User: The target is holo-[acyl-carrier-protein] synthase from Bacillota: MKIFVGTDLIEIERIKKSCQSRRFCERVYSEKELTLFSQKKNPYESMAANWAAKESFAKALGTGVEGFALNEVSCLRDEFGCPYLELTGNALLAAENRRLTFAVSLSHIKDIASAVVIAYEKEDKNG

The starting design is a 64-residue minibinder: SPAVQRRLDELAAALRSDDRWLALVLLEADFEDKEEEGLDKLTPDEREYYDGSRRLYDAAKANQ

Backbone model:
């Protein structure tokens, strides 16, 4: 089984400043992500962590930013607060064409958010 | 202008660093804003920055 890994660190303040531009936020974050952030009093830790997840995803995929929009990669939280990736559009197509599935972990400390994304081949049932 | 050149130097450094993707997306947002307003409405310094940052953006994208 081939495994690909991407990781990224980002200063939370960098994302806070960038998100003063509404156009930046809409280019980077999906509607589901923006809804998640709107439920938080201080969303910038989560916004920075989600940015790092998208960067980590692109690094694991190995294609850079070409071919899909950042808001096609959503980093959401399940009922236990655990992060997971939801892909749409060209990001989903790229992952399906390469038969990859993804796992993500997020962390932050003071001023820094981080993510790690592991991409691995979907299980082949042929044997 | 010296101020514009300093901004372009900072951008070039960001494009060679771990900040590359953030810098690219910020540029895309800035380009879209300026193009919607009309490039003919930019001051000379704003136009100089737009032209320089566009060249840096295109070069960074070509190296992927």
């Amino acid at each position: 089984m081939k495994i690909f890994v991407g990781t990224d660190l980002i200063e939370i303040e960098r994302i806070k400043k960038s998100c003063q531009s509404r156009r930046f936020c809409e280019r980077v974050y999906s509607e589901k992500e923006l809804t998640l952030f709107s439920q938080k009093k201080n969303p910038y830790e989560s916004m920075a962590a989600n940015w790092a997840a998208k960067e980590s995803f692109a690094k694991a995929l190995g294609t850079g930013v070409e071919g899909f929009a950042l808001n096609e990669v959503s980093c959401l939280r399940d009922e236990f607060g655990c992060p997971y990736l939801e892909l749409t559009g060209n990001a989903l197509l790229a992952a399906e064409n390469r038969r990859l599935t993804f796992a993500v972990s997020l962390s932050h400390i003071k001023d820094i958010a981080s993510a790690v994304v592991i991409a691995y081949e979907k299980e082949d049932k042929n044997g | 202008s010296p101020a514009v050149q300093r901004r372009l130097d900072e951008l070039a450094a960001a494009l060679r660093s771990d900040d590359r993707w953030l810098a690219l997306v910020l540029l895309e947002a800035d380009f879209e804003d300026k193009e919607e307003e009309g490039l003919d409405k930019l001051t000379p310094d704003e136009r100089e920055y737009y032209d320089g940052s566009r060249r840096l953006y295109d070069a960074a994208k070509a190296n992927q």

Where do they meet?

Model: Mainly along the binder's second helix. Its Trp21, Leu22, Val25 and Leu26 cover a largely hydrophobic patch that includes the target's Phe24 and Trp51, while its Glu28, Glu32, Asp33 and Glu36 face the target's Arg23 and Arg27. Every structure and binding verdict here comes from computation, not experiment.

User: Binder Glu32 forms salt bridges with target Arg23 and Arg27. Is Glu32Arg positive, negative or null for affinity?

Model: Strongly negative, by prediction. No reliable pose emerges, probably because the new arginine repels the two it faces.

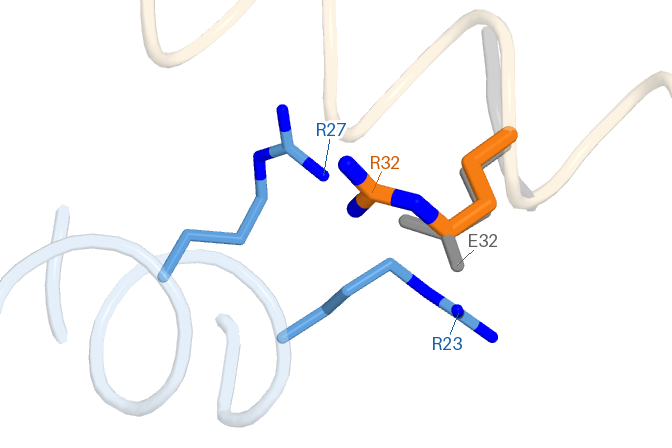
Glu32Arg, laid onto the parent's pose, near target Arg23 and Arg27, with the old side chain gray, the new orange and target residues blue. Only one of the repeated predictions is pictured each time, with dashes for its possible hydrogen bonds; a bond that most other predictions lack is treated as absent in the text.

User: Which way does binding move if that same glutamate turns aromatic, in Glu32Tyr?

Model: Downward in the prediction, again with an uncertain pose. The bulky ring may fit poorly against the arginines.

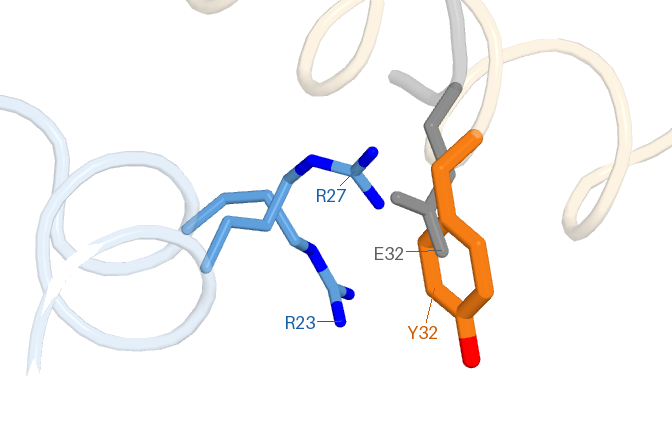
Glu32Tyr with target Arg23 and Arg27.

User: Does Glu32Leu, which also removes the bridging acid, bind more tightly or more loosely?

Model: Neither; it is expected to bind about as well, so the parent stays. Leucine lies against both arginines, and binder Asp19 picks up packing with target Arg14. Nonpolar contact apparently can replace these salt bridges.

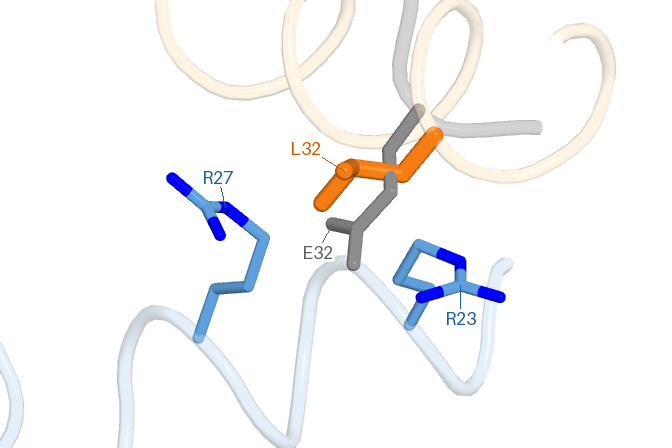
Glu32Leu with target Arg23 and Arg27.

User: A turn further along, binder Glu36 pairs with target Arg23. Does Glu36Val gain or lose affinity?

Model: Predicted affinity is about unchanged. Valine only grazes Arg23, and binder Trp21 loses contact with target Trp51. This outlying salt bridge seems dispensable.

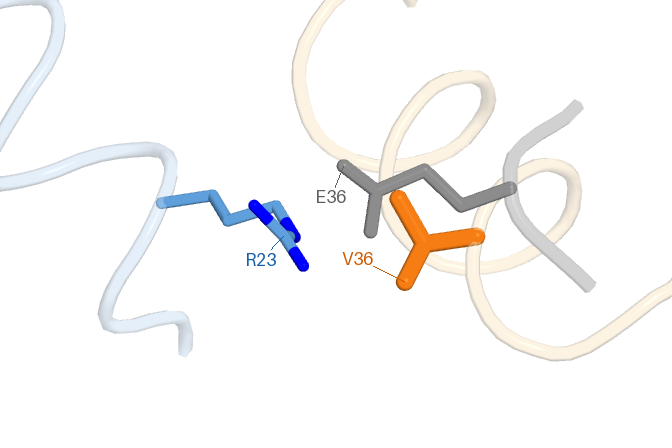
Glu36Val with target Arg23.

User: Back at the glutamate bridging both arginines, how would you rate Glu32Lys?

Model: Negative, most likely, and the model finds no dependable pose. As with arginine, charge repulsion is the probable cause.

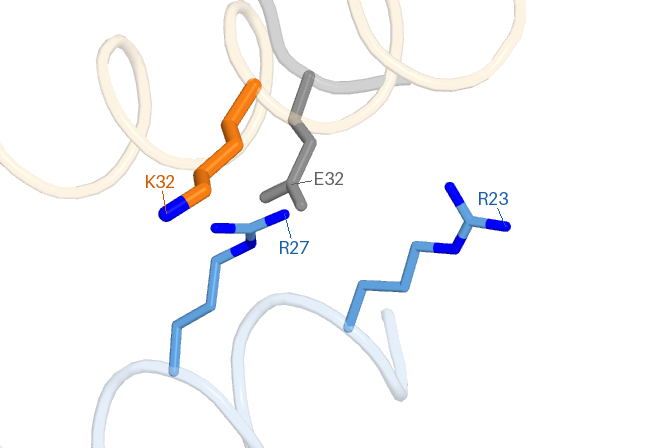
Glu32Lys with target Arg23 and Arg27.

User: Binder Leu26 rests on target Ser18 and Phe24. In which direction does Leu26Asp shift binding?

Model: Upward: predicted binding improves, and this candidate becomes the parent. Aspartate keeps the Phe24 contact and hydrogen-bonds to Ser18, suggesting that this edge of the patch prefers a polar partner.

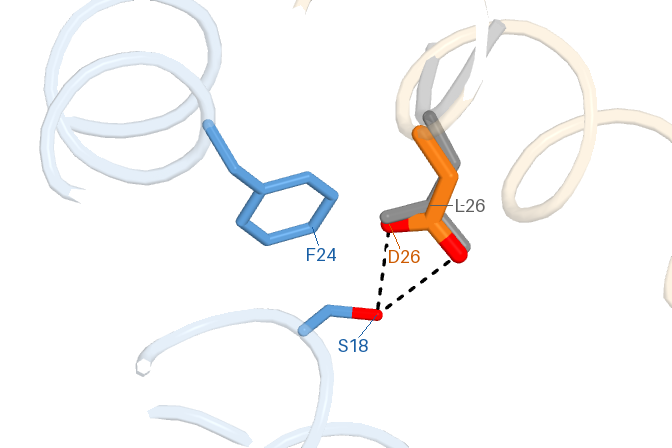
Leu26Asp with target Ser18 and Phe24.

User: Binder Glu28 pairs with target Arg27, Ala29 touches Arg23 and Phe24, and Glu36 pairs with Arg23. Is Glu28Arg + Ala29Leu + Glu36Tyr tighter or looser?

Model: Far looser, the model predicts, with no trustworthy pose. Repulsion at 28 or crowding at 29 could be responsible, but the changes cannot be separated.

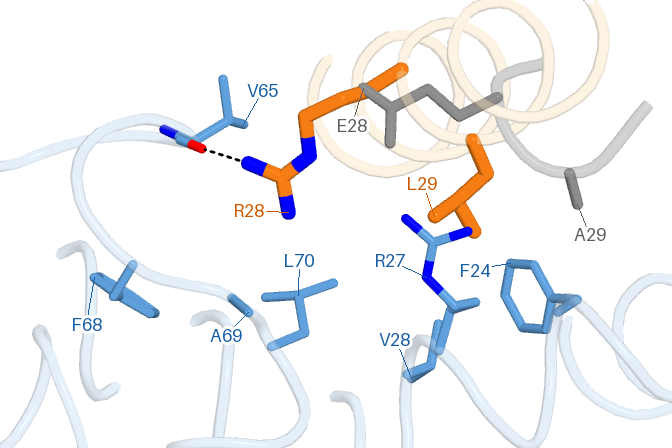
Glu28Arg and Ala29Leu with target residues including Phe24, Arg27 and Val65.

User: Binder Leu22 sits among target Arg14, Ile15, Phe24 and Trp51. Does Leu22Tyr + Ala29Glu + Glu32Gln, which also alters two arginine contacts, gain or lose affinity?

Model: It loses a great deal of predicted affinity. Tyr22 hydrogen-bonds to target Ser18 and the Arg14 backbone, Glu29 bridges both arginines, and Gln32 hydrogen-bonds to Arg27. However, binder Asp26 loses Ser18 and Phe24. Larger side chains may displace it, though no single change can be blamed.

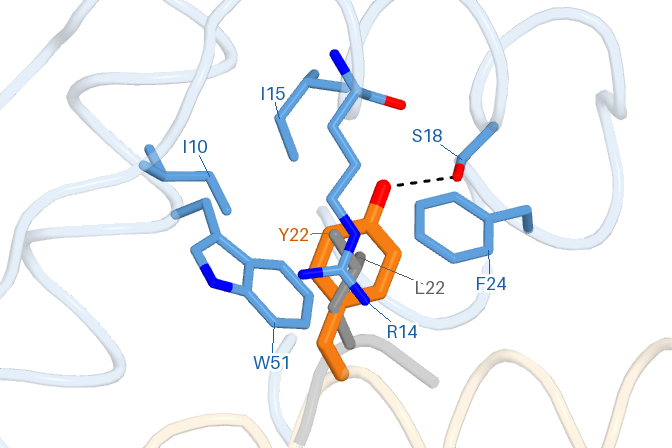
Leu22Tyr with target Ile10, Arg14, Ile15, Ser18, Phe24 and Trp51.

User: How does Leu22Lys rate, alone in that pocket?

Model: Very negative, most likely, and without a credible pose. It would presumably bury a positive charge among hydrophobic residues, next to target Arg14.

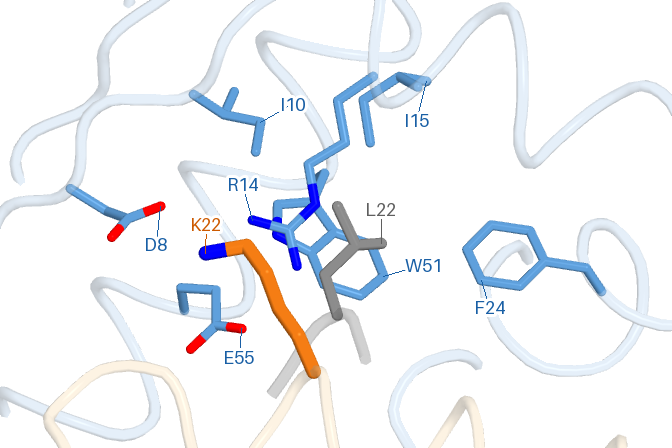
Leu22Lys with target residues including Arg14, Ile15, Phe24 and Trp51.

User: In the parent, the binder's loop residue Asp19 just brushes target Arg14. Which way does Asp19Glu take binding?

Model: Upward, by prediction, and the change is kept. Glutamate makes only glancing contact with target Ile10 and Arg14, so the contacts do not explain the gain.

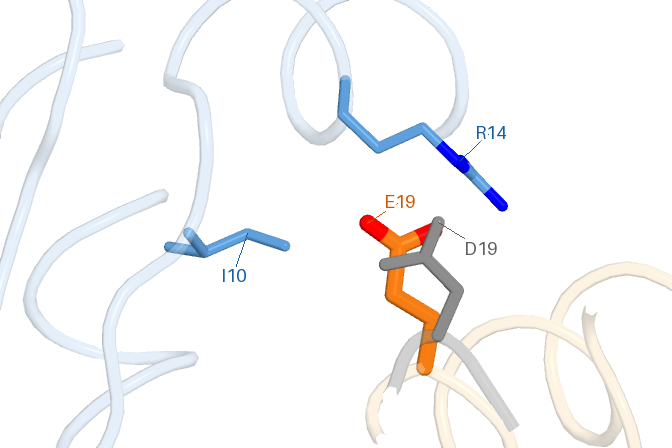
Asp19Glu with target Ile10 and Arg14.

User: Binder Trp21 lies on target Glu55, Ala58, Val65, Phe68 and Leu70, and Asp33 pairs with Arg23. With the loop residue reverted too, is Glu19Asp + Trp21Arg + Asp33Thr tighter or looser?

Model: Neither; modelled binding is similar, and the parent stands. Asp19 forms a salt bridge with target Arg14, Arg21 forms one with Glu55 while touching Trp51 and Val65, and Thr33 hydrogen-bonds to Arg23. Gains and losses may cancel.

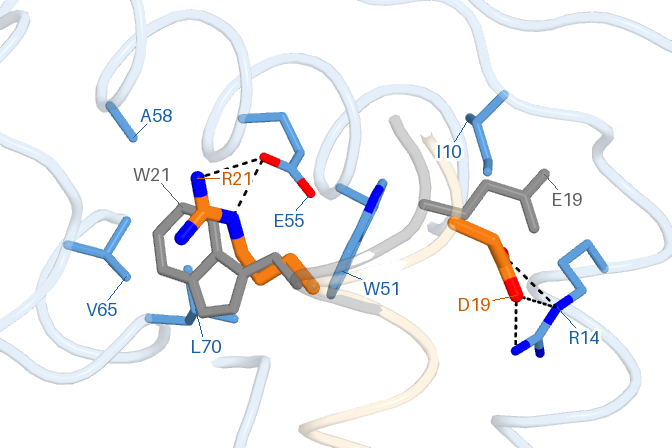
Trp21Arg and Glu19Asp with target residues including Arg14, Trp51 and Glu55.

User: Does Trp21Leu, at that same broad contact, gain or lose affinity?

Model: It gains predicted affinity and becomes the parent. Leucine gives up target Ala58 and Phe68, keeps Glu55, Val65 and Leu70, and reaches Trp51. The smaller side chain may seat more comfortably.

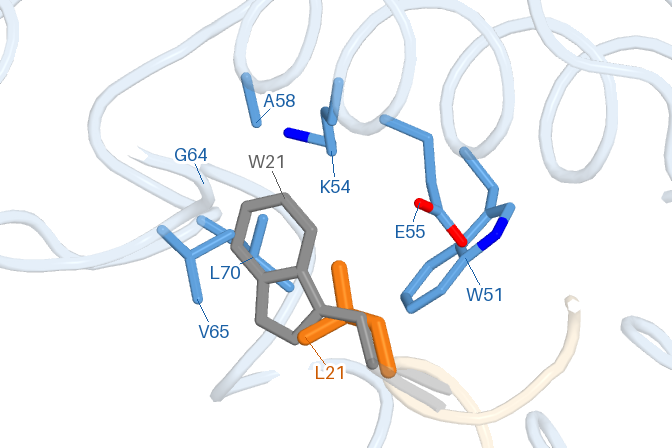
Trp21Leu with target residues including Trp51, Glu55, Val65 and Leu70.

User: Binder Arg16, in the first helix, has no lasting target contact, while Glu32 bridges both arginines and Asp33 pairs with Arg23. How do you rate Arg16Lys + Glu32Asp + Asp33Thr?

Model: Positive, most likely, and all three carry forward. Lys16 stays off the target, Asp32 packs against Arg23 and bridges Arg27, and Thr33 skims target Ser21 and Arg23. These contacts neither explain the gain nor single out its source.

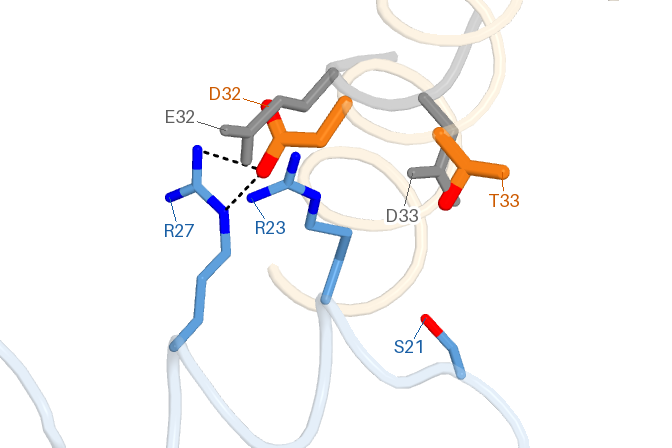
Glu32Asp and Asp33Thr with target Ser21, Arg23 and Arg27.

User: Binder Glu36 now pairs with target Arg22 and Arg23. Which direction for Glu36Arg?

Model: No real shift is predicted, so it is not adopted. Arg36 lies against Arg23 despite their like charges, and binder Asp32 switches its salt bridge from Arg27 to Arg23. That may offset the repulsion.

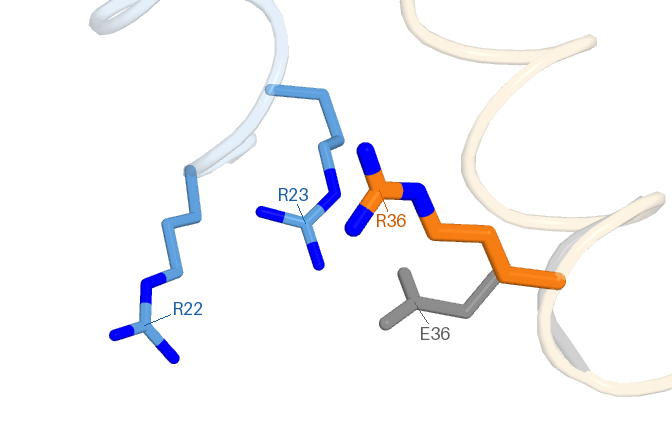
Glu36Arg with target Arg22 and Arg23.

User: Binder Glu28 both packs against and pairs with target Arg27. Is Glu28Lys tighter or looser?

Model: Much looser in the prediction. The binder adopts a different pose, with Lys28 touching target Val65 and hydrogen-bonding to the backbone of Val65 and Phe68. The acid probably helps hold the helix in position.

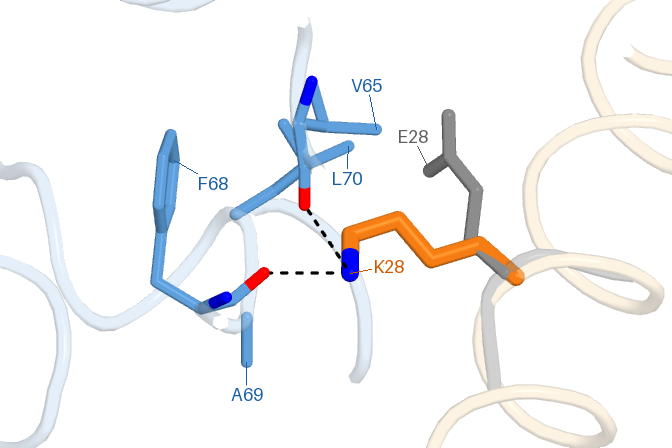
Glu28Lys, with the two binders superimposed, near target Val65, Phe68, Ala69 and Leu70.

User: Binder Asp32 touches target Arg23 and bridges Arg27. Does Asp32Thr gain or lose affinity?

Model: Neither; computed affinity holds about level, and the parent remains. Threonine keeps only the Arg23 packing, again suggesting that this position needs no charge.

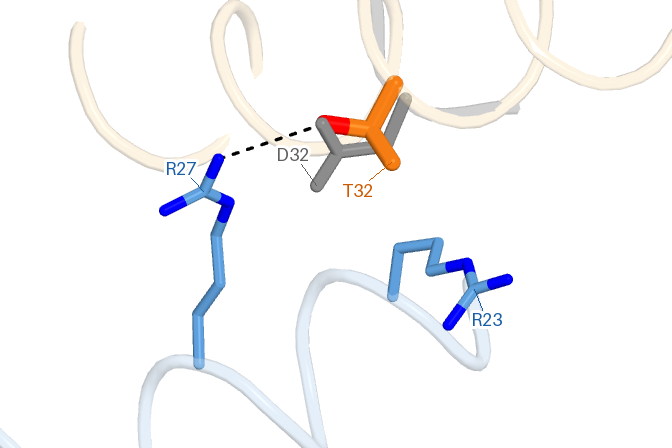
Asp32Thr with target Arg23 and Arg27.

User: Binder Leu22 occupies its pocket, Glu28 pairs with target Arg27, and Ala29 touches Arg23 and Phe24. What is your rating for Leu22Trp + Glu28Asp + Ala29Trp?

Model: Sharply negative, most likely, with no convincing pose. Two tryptophans may overfill the interface, though the shorter acid could also contribute.

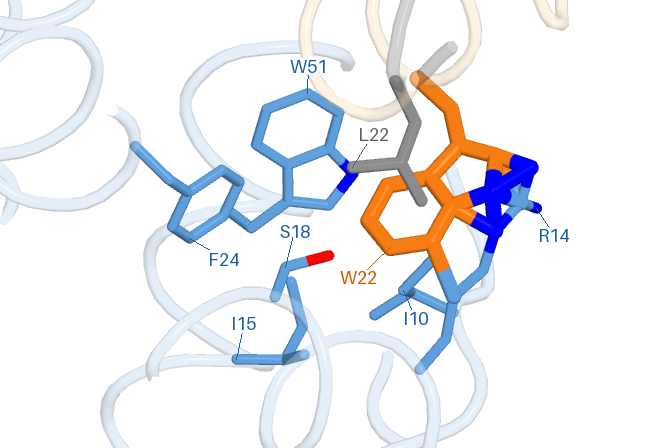
Leu22Trp with target residues including Arg14, Ile15, Phe24 and Trp51.

User: Which design comes out best overall?

Model: The one carrying Arg16Lys + Asp19Glu + Trp21Leu + Leu26Asp + Glu32Asp + Asp33Thr, predicted to bind far better than the start, with a confidently modelled interface: SPAVQRRLDELAAALKSDERLLALVDLEADFDTKEEEGLDKLTPDEREYYDGSRRLYDAAKANQ

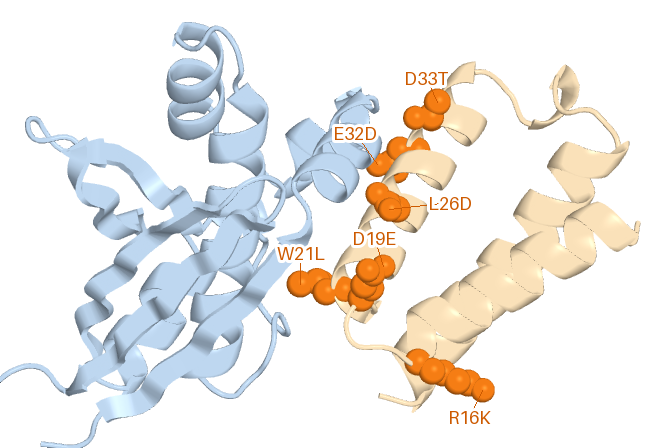
The final complex, with the target pale blue, the binder pale orange and side chains that differ from the start as orange spheres.

User: So what does this target want from a binder?

Model: The predictions favor a helix with moderately sized hydrophobic side chains and well-placed acids. Binder Leu21 covers target Trp51, Val65 and Leu70, Leu22 nestles against Ile15, Phe24 and Trp51, and Val25 and Ala29 rest on Phe24. Binder Asp26 hydrogen-bonds to target Ser18 and, in the final model, pairs with Arg14, while Glu28 holds Arg27. Glutamate is preferred to aspartate at binder position 19, for unclear reasons.

Binder position 32 accepts an acid, leucine or threonine, and 36 tolerates even a charge reversal. The predictions argue against positive charge at 22, 28 and 32, and against tyrosine at 32. Larger residues at 22 and 29 also look risky, though that evidence comes only from combined changes.